# Mutating a minibinder against a Chlorobiales universal stress protein

The target was a universal stress protein from Chlorobiales, possibly a single domain of it. The site combined exposed strands with neighboring helices and loops.

Target sequence: MIKIQRILCPVDFSEASRNAVRYAHEFAKGMGSSLVLLNVVEPRPMAVDMSLSYVPLEEDLEKAAREDLEEIIKTEREQGVEVEAEVEIGTPSEVIISKSRERDVNLIILGSHGKTGLSRLLMGSVAESVVRKAACPVLIVKAEEKEFIEENE

Starting minibinder, 69 residues: MSELEKILEKLKKIKEKGQSAFVLLPDDDDDDDDDDVIKKAVTVNDDGETVNYTVRLFSKNKEIVIEPE

A model of the two together, with the target as the first chain:
């Protein structure tokens, strides 16, 4: 019997991943599960030679990611969800799988982009690798791209 | 009630119309990471009915094809 005690939701701050966080929130709340929000910072080549152009360092990207996750975490905790933020440097699919094993994750929730209503999903190598290797169920949520017009009232 | 059934019941309550959400089940036949893989998926349609799918993973294209059974 699989018991859903811990949910892992990777976040890259895309609209798809934010949609996935909404699902993760509802699942954690409804099942009494804890939630781990994970951002993976990919290593970048440091081949900025004689250029004096500004290039964000991995450390700066990691700090920014942590700050953004903490804002989400704060909102989630105010709504009663037990949630943790994790930022890791590495290859996304490897980090996701490794974290899922380390934390004994029972459900991974991934956001996806794709064509509306089609039976075919074009997912990046990260999602394909995670689905292939995960030892727990993977929930893939595909948001329809909708035009949201926010009116100034 | 199995945990899958609990996942599906929760999904029925929170899934918005027009969104697709698939629960992909783990298995143990992924022995070679260069092989195409067949997995099972379950979703809830807009009418709240459980629908089973066959999922094919194509490692060459990094493509996932989800087909109704």
């Amino acid at each position: 019997m699989i018991k859903i005690q811990r949910i892992l939701c990777p976040v890259d701050f895309s609209e798809a991943s934010r949609n996935a966080v909404r699902y993760a929130h509802e699942f954690a709340k409804g099942m009494g599960s804890s939630l781990v929000l994970l951002n993976v910072v990919e290593p970048r080549p440091m081949a900025v030679d004689m250029s004096l152009s500004y290039v964000p360092l991995e450390e700066d990207l990691e700090k920014a990611a942590r700050e953004d996750l903490e804002e989400i975490i704060k909102t989630e905790r105010e709504q009663g969800v037990e949630v943790e933020a994790e930022v890791e440097i590495g290859t996304p699919s490897e980090v996701i799988i490794s974290k899922s094993r380390e934390r004994d994750v029972n459900l991974i929730i991934l956001g996806s982009h794709g064509k509306t209503g089609l039976s075919r999903l074009l997912m990046g190598s990260v999602a394909e690798s995670v689905v292939r290797k995960a030892a727990c169920p993977v929930l893939i949520v595909k948001a329809e791209e909708k035009e949201f017009i926010e009116e100034n009232e | 009630m199995s945990e899958l059934e609990k996942i599906l019941e929760k999904l029925k309550k929170i899934k918005e119309k027009g969104q697709s959400a698939f629960v992909l089940l783990p298995d143990d036949d992924d022995d070679d990471d260069d092989d195409d893989v067949i997995k099972k998926a379950v979703t809830v349609n807009d009418d709240g009915e459980t629908v089973n799918y066959t999922v094919r993973l194509f490692s060459k294209n990094k493509e996932i094809v989800i087909e109704p059974e």

Every structure and outcome here was a computational prediction, with nothing measured at the bench.

## Round 1: I64L

Given I64L, the binder was predicted to bind better than the starting design. Ile64, on its fourth strand, had touched target Met123 and Glu128. Leucine kept both, reached target Ala127, Val131 and Ile140, and formed a backbone hydrogen bond with Met123. Binder Ile66 also paired with the backbone of target Leu121. Moving the side-chain branch outward may have let the strand settle closer. I64L was carried forward.

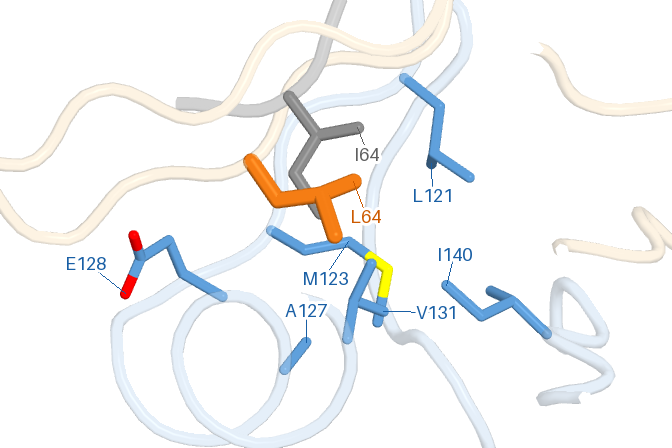
I64L, with the old side chain gray, the new one orange, and target residues including Met123, Val131 and Ile140 blue. These views use one predicted model apiece and draw its polar contacts as dashes; the description keeps to bonds found in a majority of the models.

## Round 2: I14L

The prediction for I14L was a large impairment. Both side chains at this position in the binder's helix lay against target Tyr23, Glu26 and Phe27. Binder Leu11 lost target Tyr23, among other shifts, so leucine's shape may have disturbed the helix's fit. Ile14 stayed.

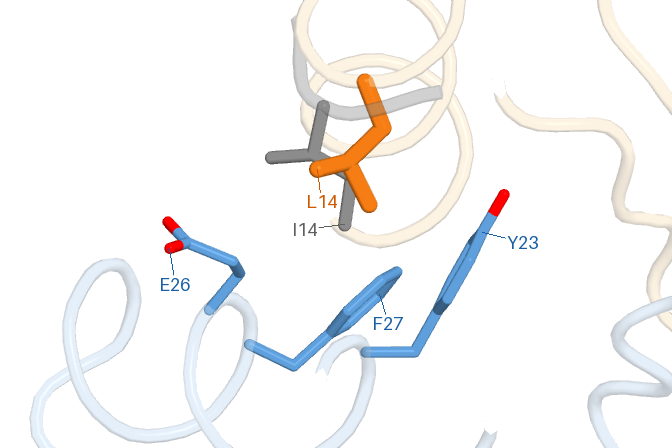
I14L beside target Tyr23, Glu26 and Phe27.

## Round 3: M1Q

The M1Q variant was expected to bind more weakly than the best design so far. Neither residue at the binder's N-terminus held a steady target contact. Binder Leu11 lost target Leu139, but nothing at the mutated position explained the result. Met1 was retained.

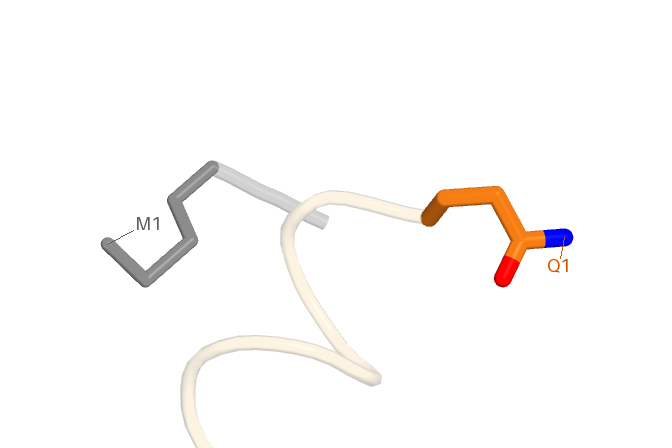
M1Q, with the old binder overlaid on the new pose and no target residue close enough to draw.

## Round 4: L11T and Q19A

Against L11T with Q19A, the best design so far remained much the better predicted binder. Binder Leu11 had nestled against target Tyr23, Phe27 and Leu139, while Gln19, in the following loop, hydrogen-bonded to that tyrosine. The variant could not be placed reliably. Either lost hydrophobic bulk or the missing amide could have been responsible, and both mutations were dropped.

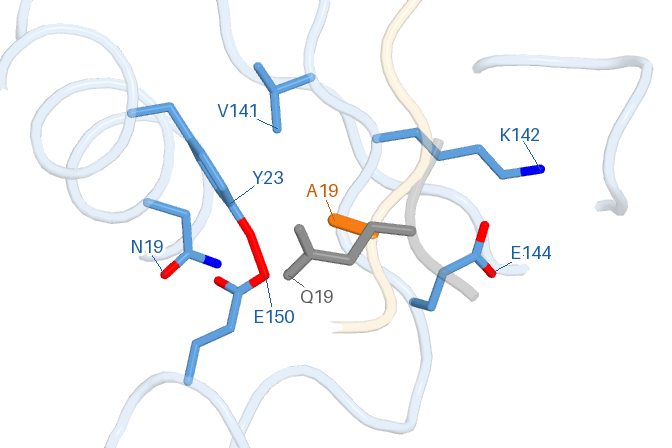
Q19A near target Asn19, Tyr23 and Lys142.

## Round 5: I7W and L24I

With I7W and L24I, the binder was predicted to bind about as before. In the helix, Trp7 kept isoleucine's contacts with target Ile4, Phe27 and Pro137 and added Met31. On the first strand, Ile24 preserved leucine's contacts and added packing against target Val138. Binder Lys6 and Leu25 lost contacts, perhaps offsetting those gains. The pair was not kept.

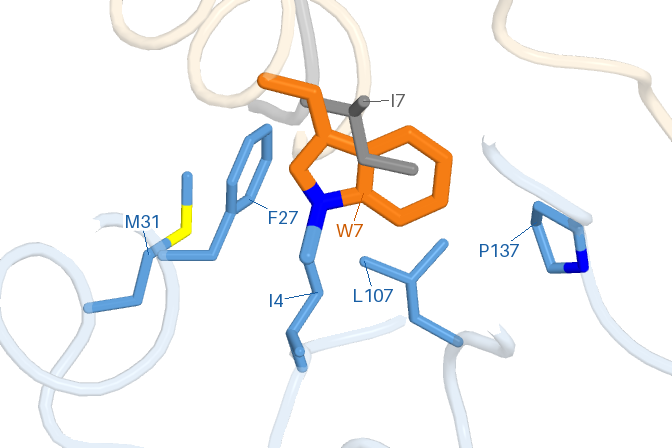
I7W among target Ile4, Phe27, Met31 and Pro137.

## Round 6: D30L and S59P

For D30L with S59P, the forecast was impaired binding. Binder loop position 30 had no steady target contact either way. In another loop, Ser59 had grazed target Glu128 and Arg132, and proline leaned more firmly on Arg132. An exposed leucine or a stiffened loop might have cost more than that gained. Neither was adopted.

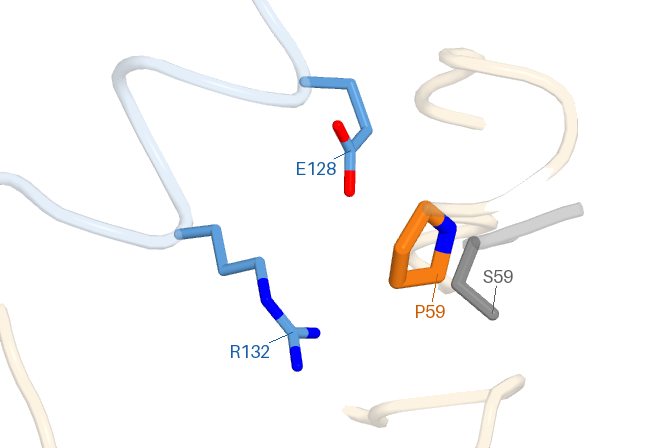
S59P beside target Glu128 and Arg132.

## Round 7: L24H

The L24H variant was expected to show far weaker binding. Binder Leu24 had rested against target Val131 and Ile140 while pairing with the backbone of Val138. Histidine yielded no dependable placement, plausibly because its polar ring suited this hydrophobic patch poorly. It was discarded.

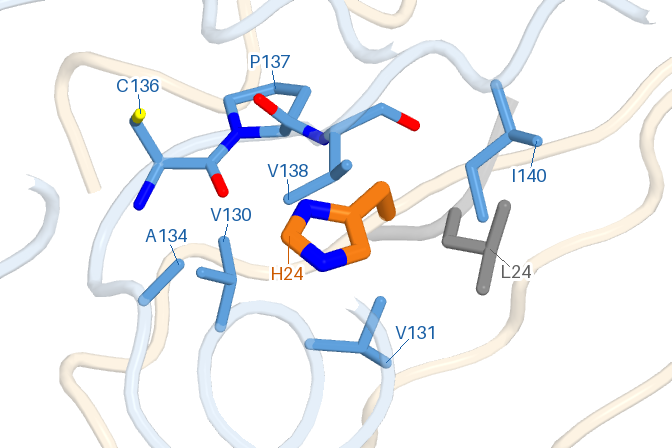
L24H overlaid on the earlier pose, near target Val131, Val138 and Ile140.

## Round 8: K39L

Had K39L gone ahead, predicted binding would have fallen far below the best design so far. Lys39, on the binder's second strand, lay against target Val131, which leucine scarcely reached. Lysine's long hydrocarbon stem may have supplied the necessary reach, and it stayed.

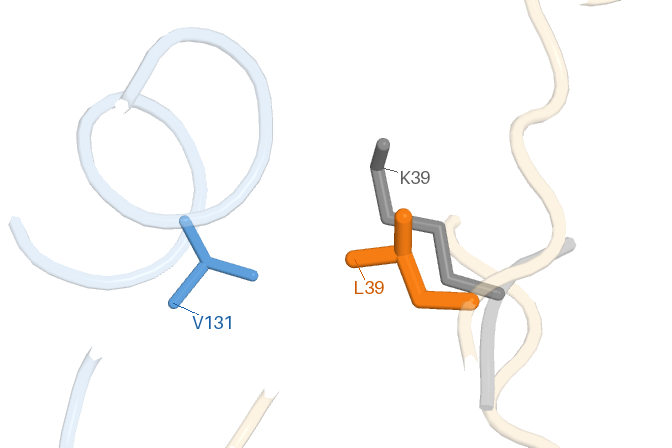
K39L next to target Val131.

## Round 9: K62G

Given K62G, the binder was predicted to bind worse. Lys62, on the fourth strand, had made a backbone hydrogen bond with target Ser125 and a salt bridge with Glu128, though it sat near the like-charged Arg132. Glycine only brushed target Gly124. Losing the side chain and loosening the strand probably both hurt, and lysine remained.

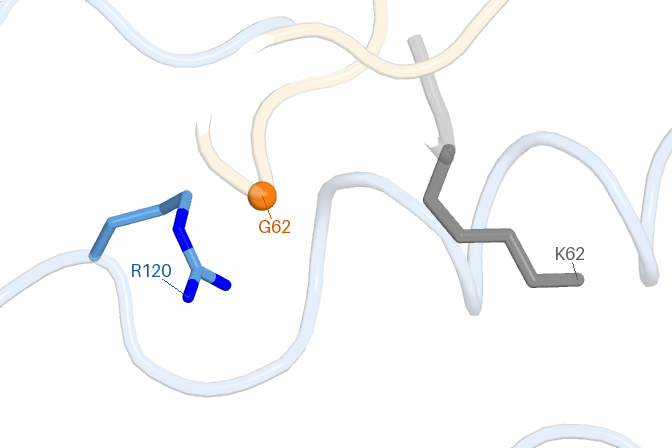
K62G with target Arg120, the old binder overlaid on the new pose.

## Round 10: P26L

P26L came out as a large predicted impairment. Both residues in this binder loop contacted target Ala135, Cys136 and Pro137. However, binder Leu25 lost target Pro137, and binder Asp32 lost its hydrogen bond to target Arg132. Proline, which was kept, may have held the loop in shape.

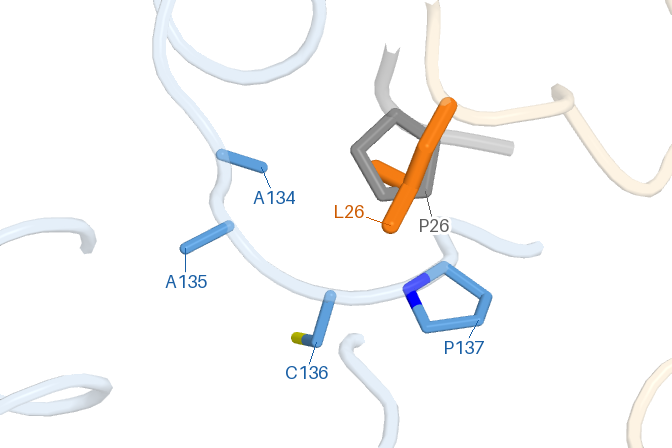
P26L beside target Ala135, Cys136 and Pro137.

## Round 11: E67P

The E67P variant was expected to bind far more weakly. Binder Glu67, on the fourth strand, had contacted target Arg120, and the variant had no trustworthy binding arrangement. Proline removes the negative charge and the backbone NH, so it may have disrupted both the attraction and the strand. It was rejected.

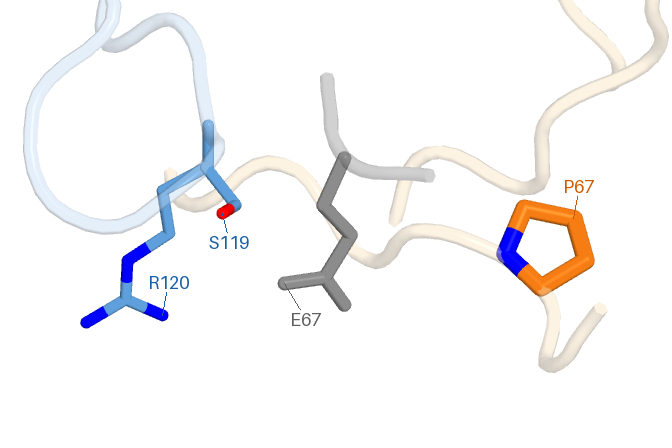
E67P overlaid on the earlier pose, near target Ser119 and Arg120.

## Round 12: V37S

With V37S, the best design so far was roughly matched in predicted binding. Valine and serine on the binder's second strand both merely skimmed target Arg132, suggesting that little depended on this side chain. Val37 stayed.

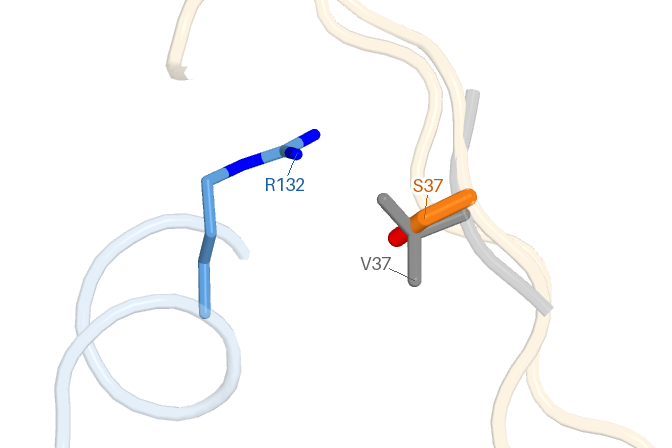
V37S near target Arg132.

## Round 13: E3I and K6H

Given E3I and K6H in its helix, the binder was predicted to bind better. Glu3 had touched target Pro137, and isoleucine also reached target Ile2 and Ile4. His6 gave up lysine's hydrogen bond to the Ile2 backbone and made only glancing contact. A better hydrophobic match at position 3 was plausible, but neither mutation was tested alone. Both were carried forward with I64L.

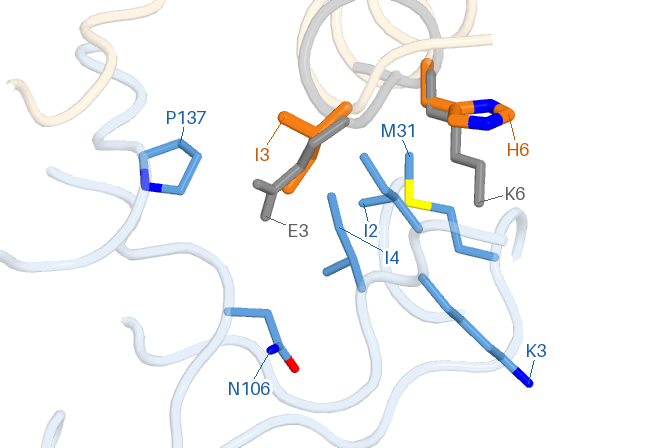
E3I and K6H near target Ile2, Ile4, Met31 and Pro137.

## Round 14: I7V and S59H

For I7V with S59H, the prediction was a severe impairment. The shorter binder Val7 kept target Phe27 but traded Ile4 and Pro137 for Leu107. Binder His59 stayed peripheral, grazing target Arg132. Hydrogen bonds from binder Gln19 and Lys62 also disappeared, suggesting a wider shift that could not be assigned to either mutation. Both were dropped.

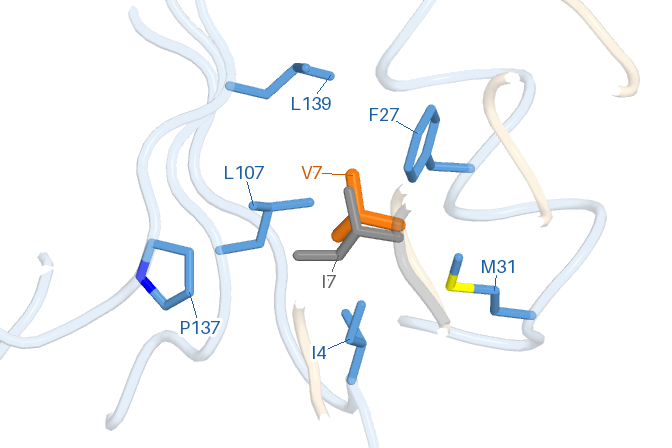
I7V among target Ile4, Phe27, Leu107 and Pro137.

## Round 15: G18E

The G18E variant was expected to show much weaker binding. Gly18, just after the binder's helix, had lightly touched target Glu144. Glutamate made no steady contact, and binder Gln19 lost its hydrogen bond to target Tyr23. Charge repulsion or a turn requiring glycine could have explained this. Gly18 remained.

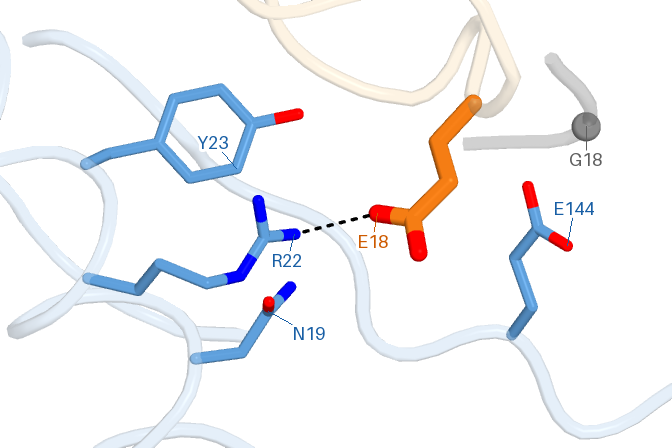
G18E near target Arg22, Tyr23 and Glu144.

## Round 16: L24I

With L24I alone, the best design so far was outperformed in predicted binding. Binder Ile24 kept target Val131 and the backbone bond to Val138 but lost Ile140, while binder Leu11 regained target Leu139. These contacts did not clearly explain the gain. Round 5 had included Trp7 and lacked the later helix mutations, so context may have mattered. L24I was carried forward.

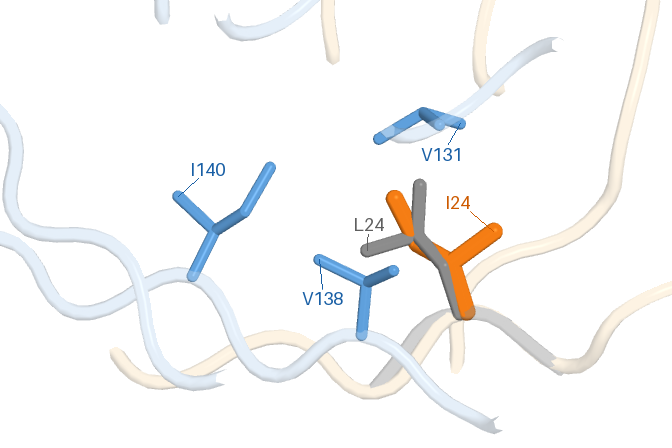
L24I beside target Val131, Val138 and Ile140.

## Round 17: H6Q

Given H6Q, the binder was predicted to bind much the same. Glutamine replaced histidine's faint contacts with a hydrogen bond to the backbone of target Ile2. Elsewhere, binder Lys62 gained a hydrogen bond to target Ser129, and binder Glu67 lost its salt bridge with target Arg120. These changes may have balanced out, and His6 stayed.

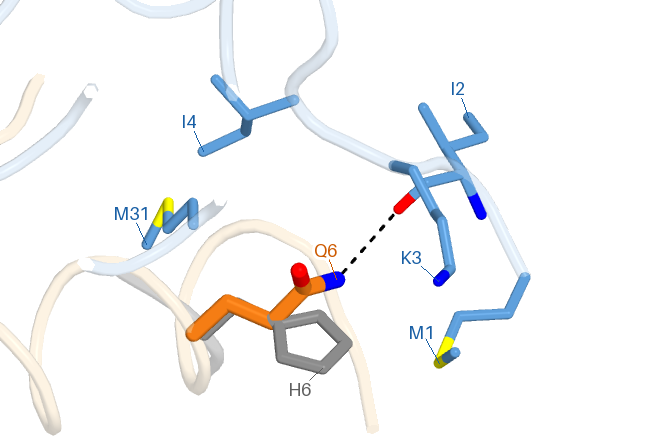
H6Q near target Ile2, Ile4 and Met31.

## The final design: E3I, K6H, L24I and I64L

The overall best came from round 16 and was predicted to bind far better than the start.

Final sequence: MSILEHILEKLKKIKEKGQSAFVILPDDDDDDDDDDVIKKAVTVNDDGETVNYTVRLFSKNKELVIEPE

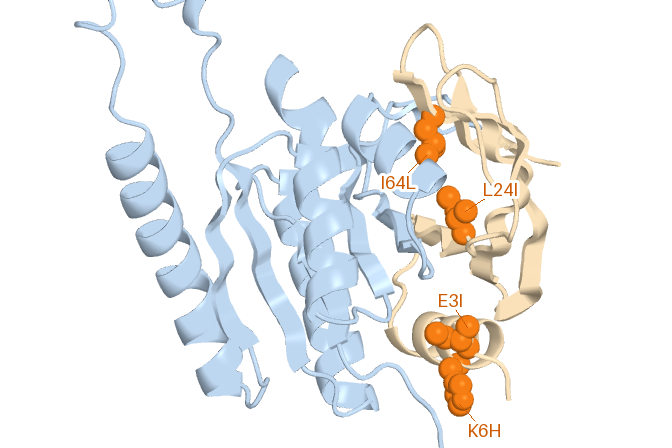
The final complex, with the target pale blue, the binder pale orange and the mutated side chains as orange spheres.

## What this target wants from a binder

The predictions favored backbone pairing supported by well-fitted hydrophobic side chains. Binder Ser20, Phe22 and Ile24 paired with target Lys142, Ile140 and Val138, while binder Lys62, Leu64 and Ile66 paired with target Ser125, Met123 and Leu121. On the binder's helix, Ile3, Ile7, Leu11 and Ile14 covered the patch around target Ile4, Tyr23, Phe27 and Pro137, with binder Gln19 hydrogen-bonding to the tyrosine.

Shape mattered even between isomers: the predictions preferred leucine at binder position 64, but isoleucine at 14 and, in the final background, 24. They also favored keeping the binder's long lysines at 39 and 62, and Gly18 and Pro26 in its loops, while tolerating serine at 37 and glutamine at 6. They disfavored histidine at 24, glycine at 62 and proline at 67, as well as the paired mutations that shrank Ile7 or Leu11.